# Design review: a minibinder for a Bradyrhizobium PC4-domain protein

## The starting design

The target was a transcriptional coactivator p15 (PC4) C-terminal domain-containing protein from Bradyrhizobium, and the binder was a helical miniprotein of 66 residues.

Target sequence: MKRPPPKASARASITEQLYPDNRASLTDRAAPANKETHNSDAVDTLRAGIHLAALWRGPRDRSRAIQFTLREFNGVEFLDIRQFVSSSGFMIPTRRGVTISVQQLGRFAEAAGTAYRKAVAMGLVTARSS

Starting binder sequence: SSSDGGEDPDFFDDLIDEGKDFGKENFGDKAEKVEEFLDEIEKEKDSPEATLLAAAALLILYEAAS

Here is the predicted structure of the unmutated complex.
Amino acid sequence: MKRPPPKASARASITEQLYPDNRASLTDRAAPANKETHNSDAVDTLRAGIHLAALWRGPRDRSRAIQFTLREFNGVEFLDIRQFVSSSGFMIPTRRGVTISVQQLGRFAEAAGTAYRKAVAMGLVTARSS
Amino acid sequence: SSSDGGEDPDFFDDLIDEGKDFGKENFGDKAEKVEEFLDEIEKEKDSPEATLLAAAALLILYEAAS
């Protein structure tokens, strides 16, 4: 019975793998989506990141936002939901977040359905029947 | 900045708090309903999917306000 030897887990965090330019906060400016390329359609757009939504902490507290981004990295497509903080006028991702591969988006869709049904029941959203 | 947790409950709590603030600024008289809605979501805090549910709830609020 053989086991691989234990290795020190020195792998970069998901944040550092997805947002390498601010791994050490070396850049005061948010990296502009690595200069979107014009050579491709949806795939290059996913690699640059598709910003879906940002929820600021409050009107008087623009120091934080929760950002929803659809991205691709190393052939894996995923939804990233992550806290960003303002630093010198730039938004920098933090370690507080969750990623969900597109193969697992059913979990998020179920959660969204639950939240939607509750919102409809409470009168926050009008149900749209097809 | 004092929140540097690596635990889901801290992020969950931040999501709920940001949703309540968003409701106060964007839902007018319905801000109380937003808080009730988020209180319902907060009841699921111990669920393994709690953070996803809270994030989805925020997205629902964002879409409803836009």

All structures and binding outcomes described here were computationally predicted, not measured.

The binder lay across a site built from strands, a helix and nearby loops. Its third helix ran through the middle, where Ala55, Leu58, Leu59 and Tyr62 met a strand surface that included target Ala53, Leu55, Phe68 and Ile81. Binder Leu52, Leu53, Ala56 and Ile60 faced the target's helix, between Arg107 and Tyr116.

From the binder's first helix, Phe11 rested against target Ile81, Arg96 and Gly97, while Asp14 and Glu18 formed salt bridges with target Arg96 and Arg57, respectively. From the second helix, Phe37 covered target Ala115, Lys118, Ala119, Met122 and Leu124.

Each variant was made from, and compared with, the best design up to that point, called the template.

## The middle of the third helix

L59F was predicted to bind worse than the starting design. The binder's Leu59 had touched both Phe68 on a target strand and Phe108 on the target helix. Phenylalanine kept Phe68 and reached target Leu55 but lost Phe108, and binder Phe11, Leu53 and Ala55 each gave up a contact. The rigid ring probably fitted this space less well than leucine.

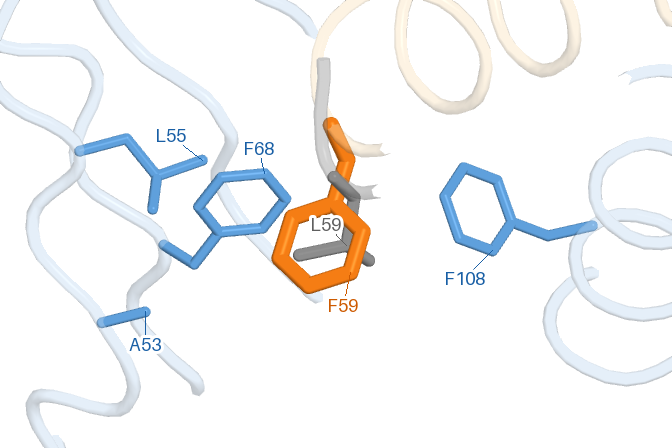
L59F near target Leu55, Phe68 and Phe108, with the old side chain in gray, the new one in orange and target residues in blue. Each close-up shows one of several predicted models, with close polar atoms joined by dashes; the text counts only contacts that most of the models share.

One position earlier, L58M underperformed in silico. Binder Leu58 had leaned on target Leu55, and methionine kept that contact while extending to Phe68. The added contact does not explain the decline, though a longer, more flexible side chain may have been harder to accommodate.

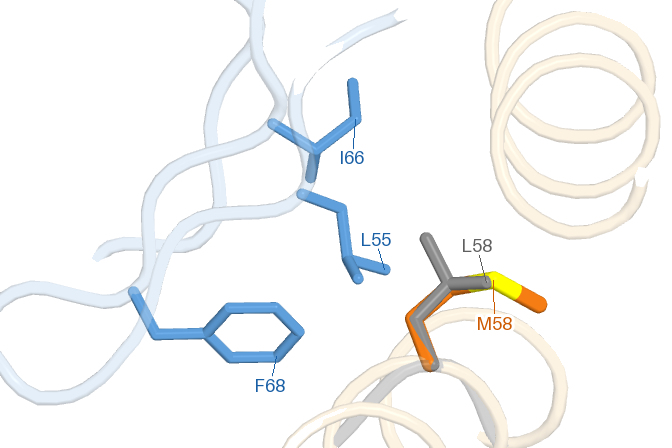
L58M with target Leu55, Ile66 and Phe68.

With L59M, the modelled interface deteriorated. Methionine retained target Phe68 and Phe108, but the binder shifted. Its Phe11 left target Ile81 and Arg96, Glu18 replaced Asp14 as the salt-bridge partner of Arg96, and Tyr62 picked up target Ile66. Both substitutions at position 59 were hydrophobic, which suggests that leucine's branched shape mattered as well.

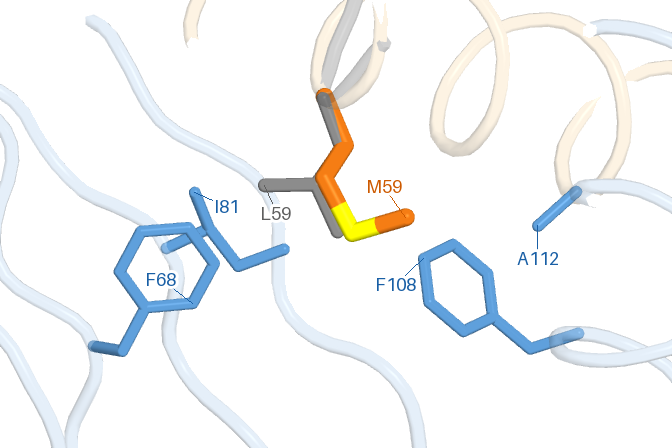
L59M with target Phe68, Ile81 and Phe108, the old binder overlaid on the new pose.

## Along the first helix

G19I was expected to reduce affinity sharply. The binder's Gly19 had made no consistent contact with the target, yet with isoleucine there the complex could not be modelled reliably. Glycine may have allowed close packing, within the binder or near the target, that a bulky side chain obstructed.

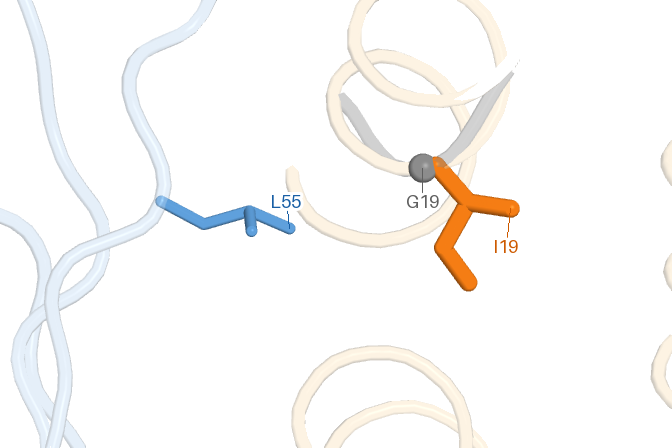
G19I near target Leu55, with the variant superimposed on the earlier design's pose.

## The end of the third helix

L61M was computed to be strongly unfavorable. Leucine and methionine at this binder position both only grazed target Leu124, and binder Lys33 lost its own contact with that residue. So small a difference hardly accounts for the result, and the cause may have lain in how the binder's helices fitted together.

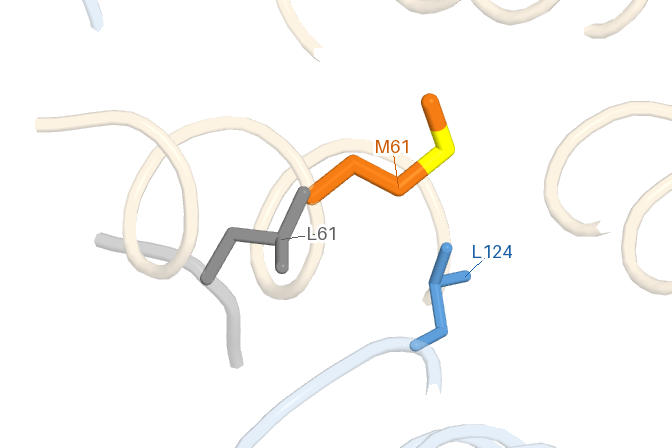
L61M beside target Leu124.

Y62K was predicted to bind better and became the template. The binder's Tyr62 had lain against target Ala53 and Leu55. Lysine kept Leu55 and added a hydrogen bond to the backbone of target Trp56. It plausibly suited this strand because its carbon chain can cover a hydrophobic neighbor while its amino group reaches a backbone carbonyl.

Elsewhere, binder Phe11 gained target Arg82, Leu59 gained target Leu55, and Lys30 hydrogen-bonded to the backbone of target Gly123. Binder Glu18 lost its salt bridge with Arg57, and Ala55 and Ala56 lost target Phe68 and Ala111, respectively, so the new hydrogen bond was part of a wider adjustment.

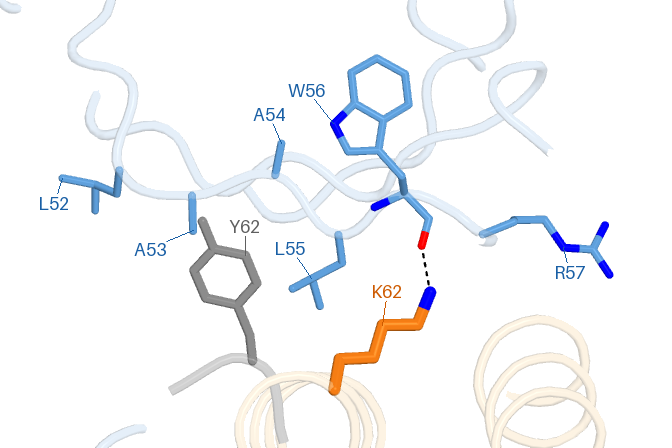
Y62K alongside target Ala53, Ala54, Leu55 and Trp56.

## The central face of the third helix

A56L, made on the Lys62 template, underperformed badly in silico. Binder Ala56 had sat against Phe108 and Ala112 of the target helix, and leucine added Ala111. Binder Glu36 also reached target Met122, but Phe11 lost target Ile81 and Asp21 lost a salt bridge with target Arg57. The larger side chain probably wedged into a close approach between helices and disturbed the binder's seating.

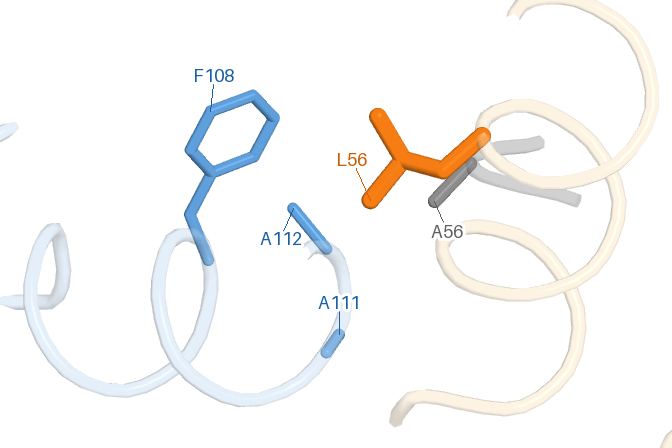
A56L against target Phe108, Ala111 and Ala112.

L58K was predicted to bind far worse. Where the binder's leucine had rested on target Leu55, lysine left the complex without a dependable arrangement. A charge on this hydrophobic surface would likely be costly to shield from water.

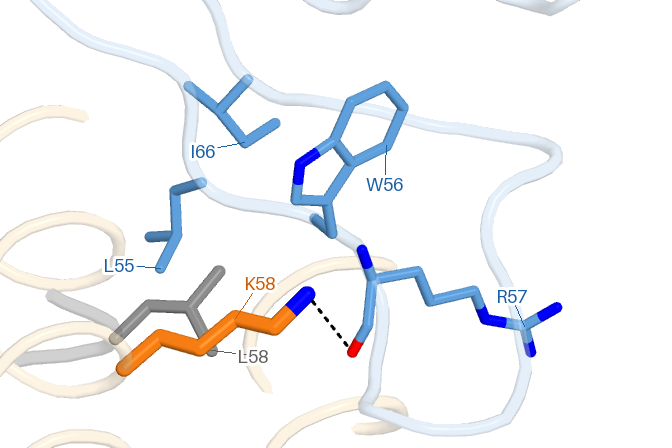
L58K with target Leu55, Trp56, Arg57 and Ile66.

L58A left predicted affinity about the same, and the template kept its leucine. Alanine only brushed target Leu55. Binder Phe11 traded target Arg82 for Val98, Leu52 and Ala56 gained target Arg107 and Ala111, and the hydrogen bonds from Lys30 and Lys62 disappeared. Leucine's bulk seemed dispensable, perhaps because these gains and losses balanced.

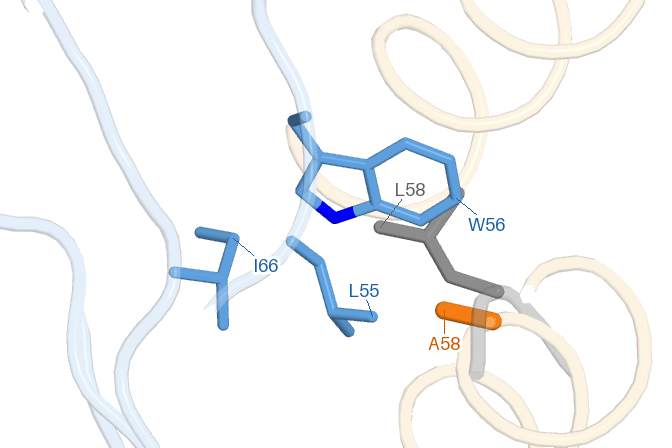
L58A near target Leu55, Trp56 and Ile66.

L58H made the modelled interface deteriorate markedly. Histidine still touched target Leu55, and the only contact lost was between binder Phe11 and target Arg82, which explains little. Across the substitutions at position 58, a small nonpolar residue appeared acceptable, whereas longer or more polar ones did not.

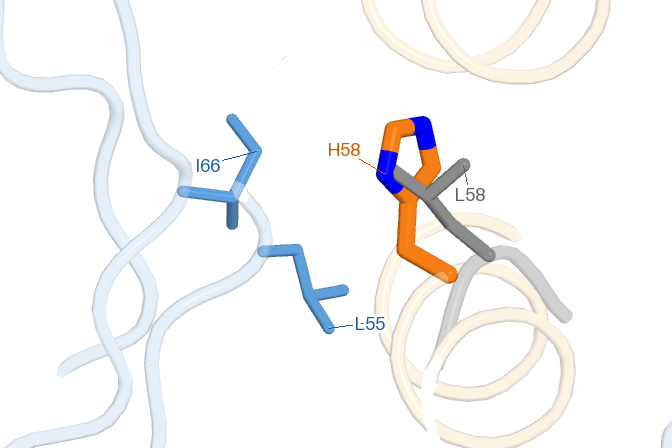
L58H next to target Leu55 and Ile66.

A55K was computed to be highly unfavorable. The binder's Ala55 had been tucked against target Ile81, and the lysine variant could not be placed on the target with confidence. Both length and charge were probably ill suited to this close, nonpolar contact.

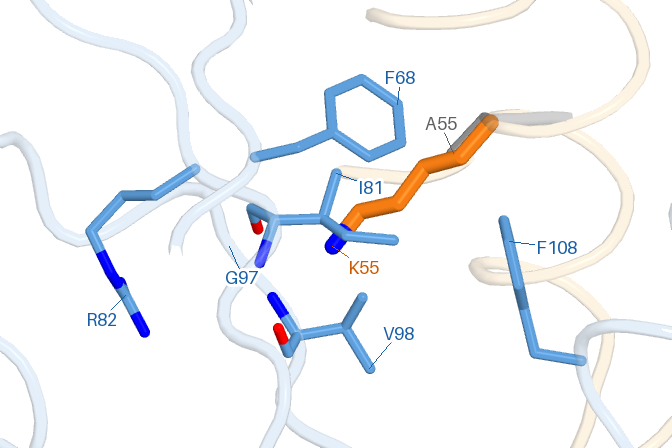
A55K among target Phe68, Ile81, Val98 and Phe108, with the variant laid over the earlier design's pose.

## The start of the first helix

F11N was expected to reduce affinity greatly. In the template, binder Phe11 touched target Ile66, Ile81, Arg82, Arg96 and Gly97, spanning the strands and an adjoining loop. No reliable binding mode emerged with asparagine, whose short, polar side chain presumably could not replace the ring's broad nonpolar surface.

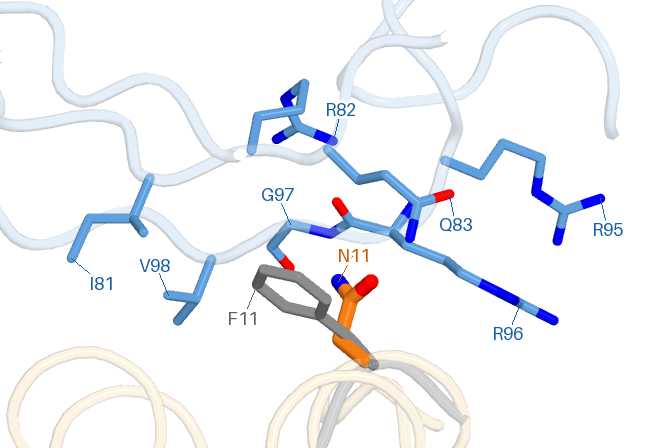
F11N near target Ile81, Arg82, Arg96 and Gly97, with the variant overlaid on the earlier design's pose.

F11Q also fell far short of the template in silico. Glutamine reaches farther than asparagine, but the binder's placement on the target was again uncertain. Extra length apparently could not make an amide stand in for phenylalanine.

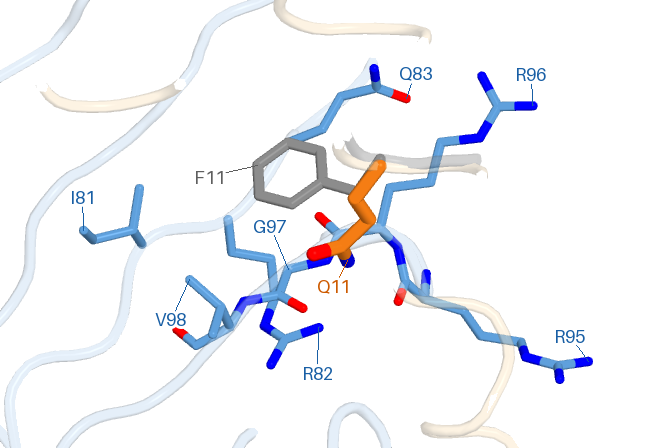
F11Q near target Ile81, Arg96, Gly97 and Val98, with the variant superimposed on the earlier design's pose.

## The flanks near target Arg57 and Leu124

With F22Y, the modelled interface was essentially unchanged, and the mutation was not carried forward. Binder Phe22 only skimmed target Arg57 in this template, as did tyrosine, and the hydroxyl found no target partner. Binder Phe11 lost target Arg82 with no evident penalty, suggesting that this contact was expendable.

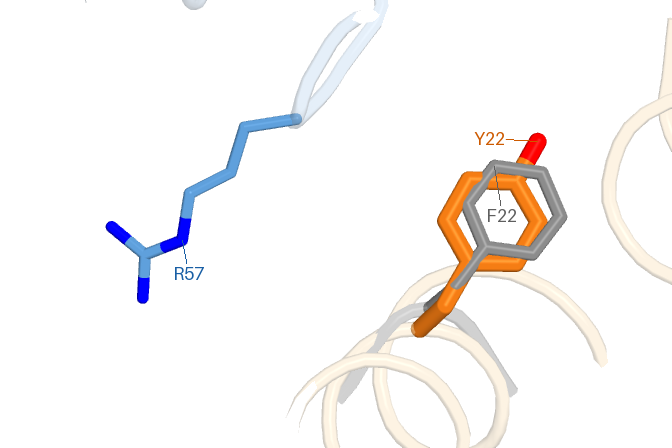
F22Y beside target Arg57.

V34L, in the binder's second helix, was predicted to bind worse. Valine and leucine both contacted target Leu124, so the larger side chain gained no new partner. Binder Phe11 again lost target Arg82, but that had also happened in neutral variants, leaving the decline unexplained by the contacts.

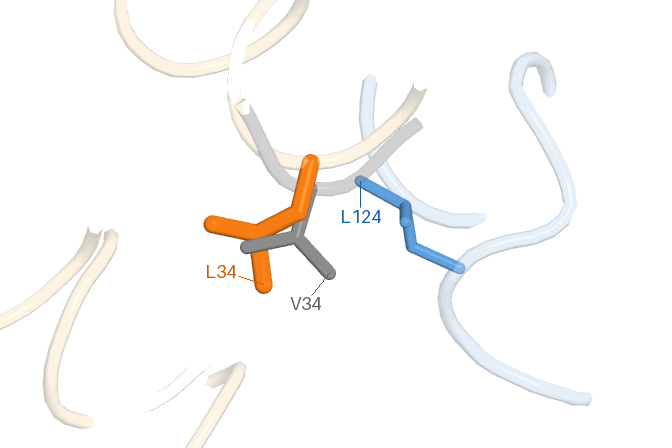
V34L against target Leu124.

L61N was computed to be severely unfavorable. Although binder Leu61 made only glancing contact with target Leu124, asparagine yielded no trustworthy model of the complex. Together with L61M, this hinted that leucine's shape and hydrophobicity supported the binder's own fold.

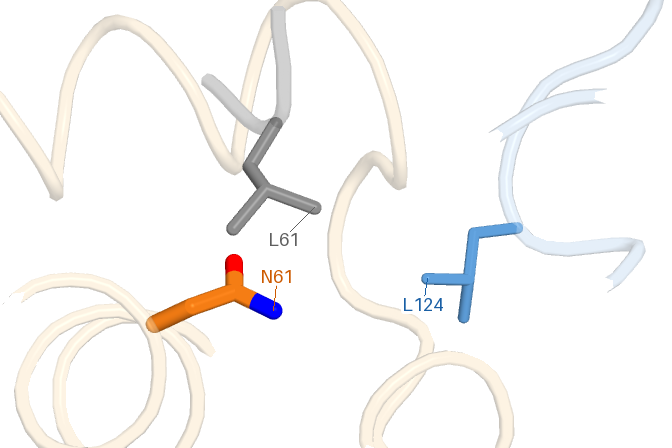
L61N near target Leu124, with the variant laid over the earlier design's pose.

## The first helix against the strands

F11Y underperformed in silico by a wide margin. Tyrosine kept target Arg96 and Gly97 but lost Ile66, Ile81 and Arg82. Binder Leu15 and Leu58 also came away from target Ile66 and Leu55, and the salt bridge from binder Asp21 to Arg57 broke. The hydroxyl probably kept the ring from settling against the isoleucines. Like the two amides, it put a polar group where the site seemed to prefer hydrocarbon.

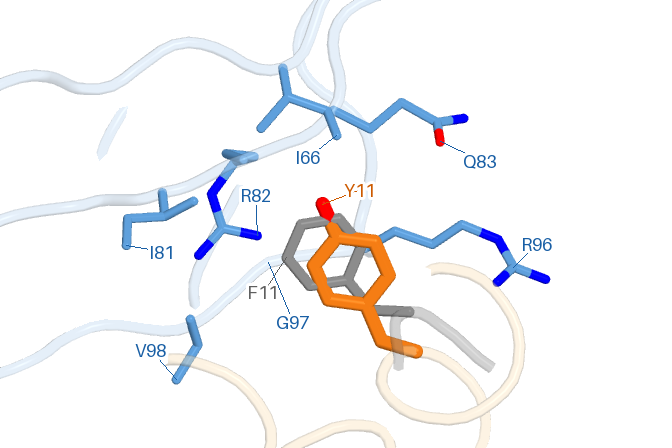
F11Y with target Ile66, Ile81, Arg82, Arg96 and Gly97.

E18F was expected to enhance affinity and became the template. Binder Glu18, without its original salt bridge since Y62K, had only lightly touched target Leu55, Trp56, Arg57 and Ile66. Phenylalanine settled against all of these, along with Arg64 and Ala65. The ring likely covered nonpolar strand surface, including the carbon chains of the arginines, that glutamate had used poorly.

Binder Phe11 exchanged target Ile66 for Val98, while Asp21 and Phe22 gained contacts with target Arg57 and Leu55, respectively. Binder Leu59 lost target Leu55, and Lys30 lost its hydrogen bond to target Gly123.

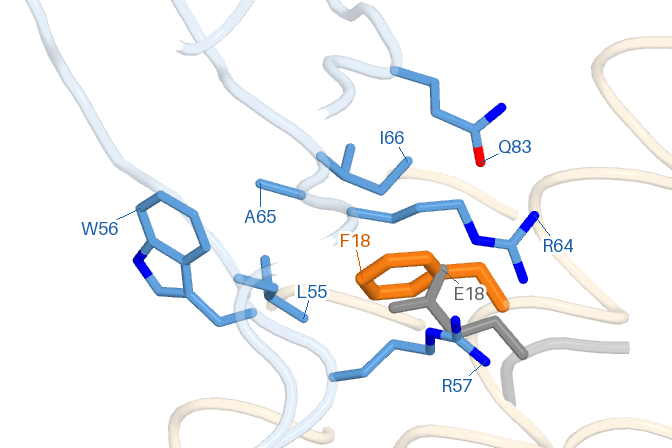
E18F with target Leu55, Trp56, Arg57, Arg64, Ala65 and Ile66.

## The resulting design

The best design overall was Y62K+E18F, which was predicted to bind far better than the starting design, with a confidently modelled interface.

Final binder sequence: SSSDGGEDPDFFDDLIDFGKDFGKENFGDKAEKVEEFLDEIEKEKDSPEATLLAAAALLILKEAAS

In this model, binder Lys62 still lay against target Leu55, but its hydrogen bond went to the backbone of Ala54. Target Arg57 made a salt bridge with binder Asp21 and a backbone hydrogen bond with binder Asn26.

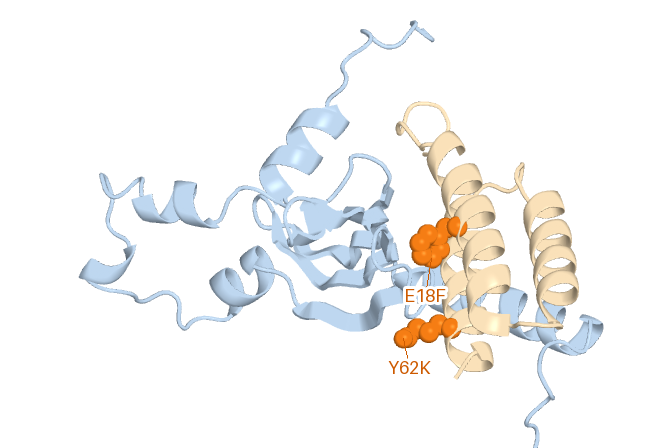
The whole final complex, with the target in pale blue, the binder in pale orange and the side chains that differ from the start as orange spheres.

## What the target wants from a binder

The predictions favored hydrophobic coverage of the target's strands, with the shape matched to each site. That meant phenylalanine at binder position 11, against target Ile81 and Gly97, and at position 18, over target Leu55 and Ile66. Leucine was preferred at binder position 59, between target Phe68 and Phe108. Binder positions 55 and 56 favored alanine over the larger residues tried, and position 58 accepted leucine or alanine.

Charge was favored at the margins, where lysine at binder position 62 could reach the target's backbone. The salt bridges from binder Asp14, Asp21 and Glu49 to target Arg96, Arg57 and Arg107 were present in the final model, as was binder Phe37's broad contact with the target helix, but none was tested by mutating those residues.

The predictions argued against polar groups at binder positions 11, 55 and 58, and against adding bulk at 34 or 56 just to reach more surface. They also favored keeping binder Gly19 and Leu61, which had little contact with the target yet tolerated none of the replacements tried.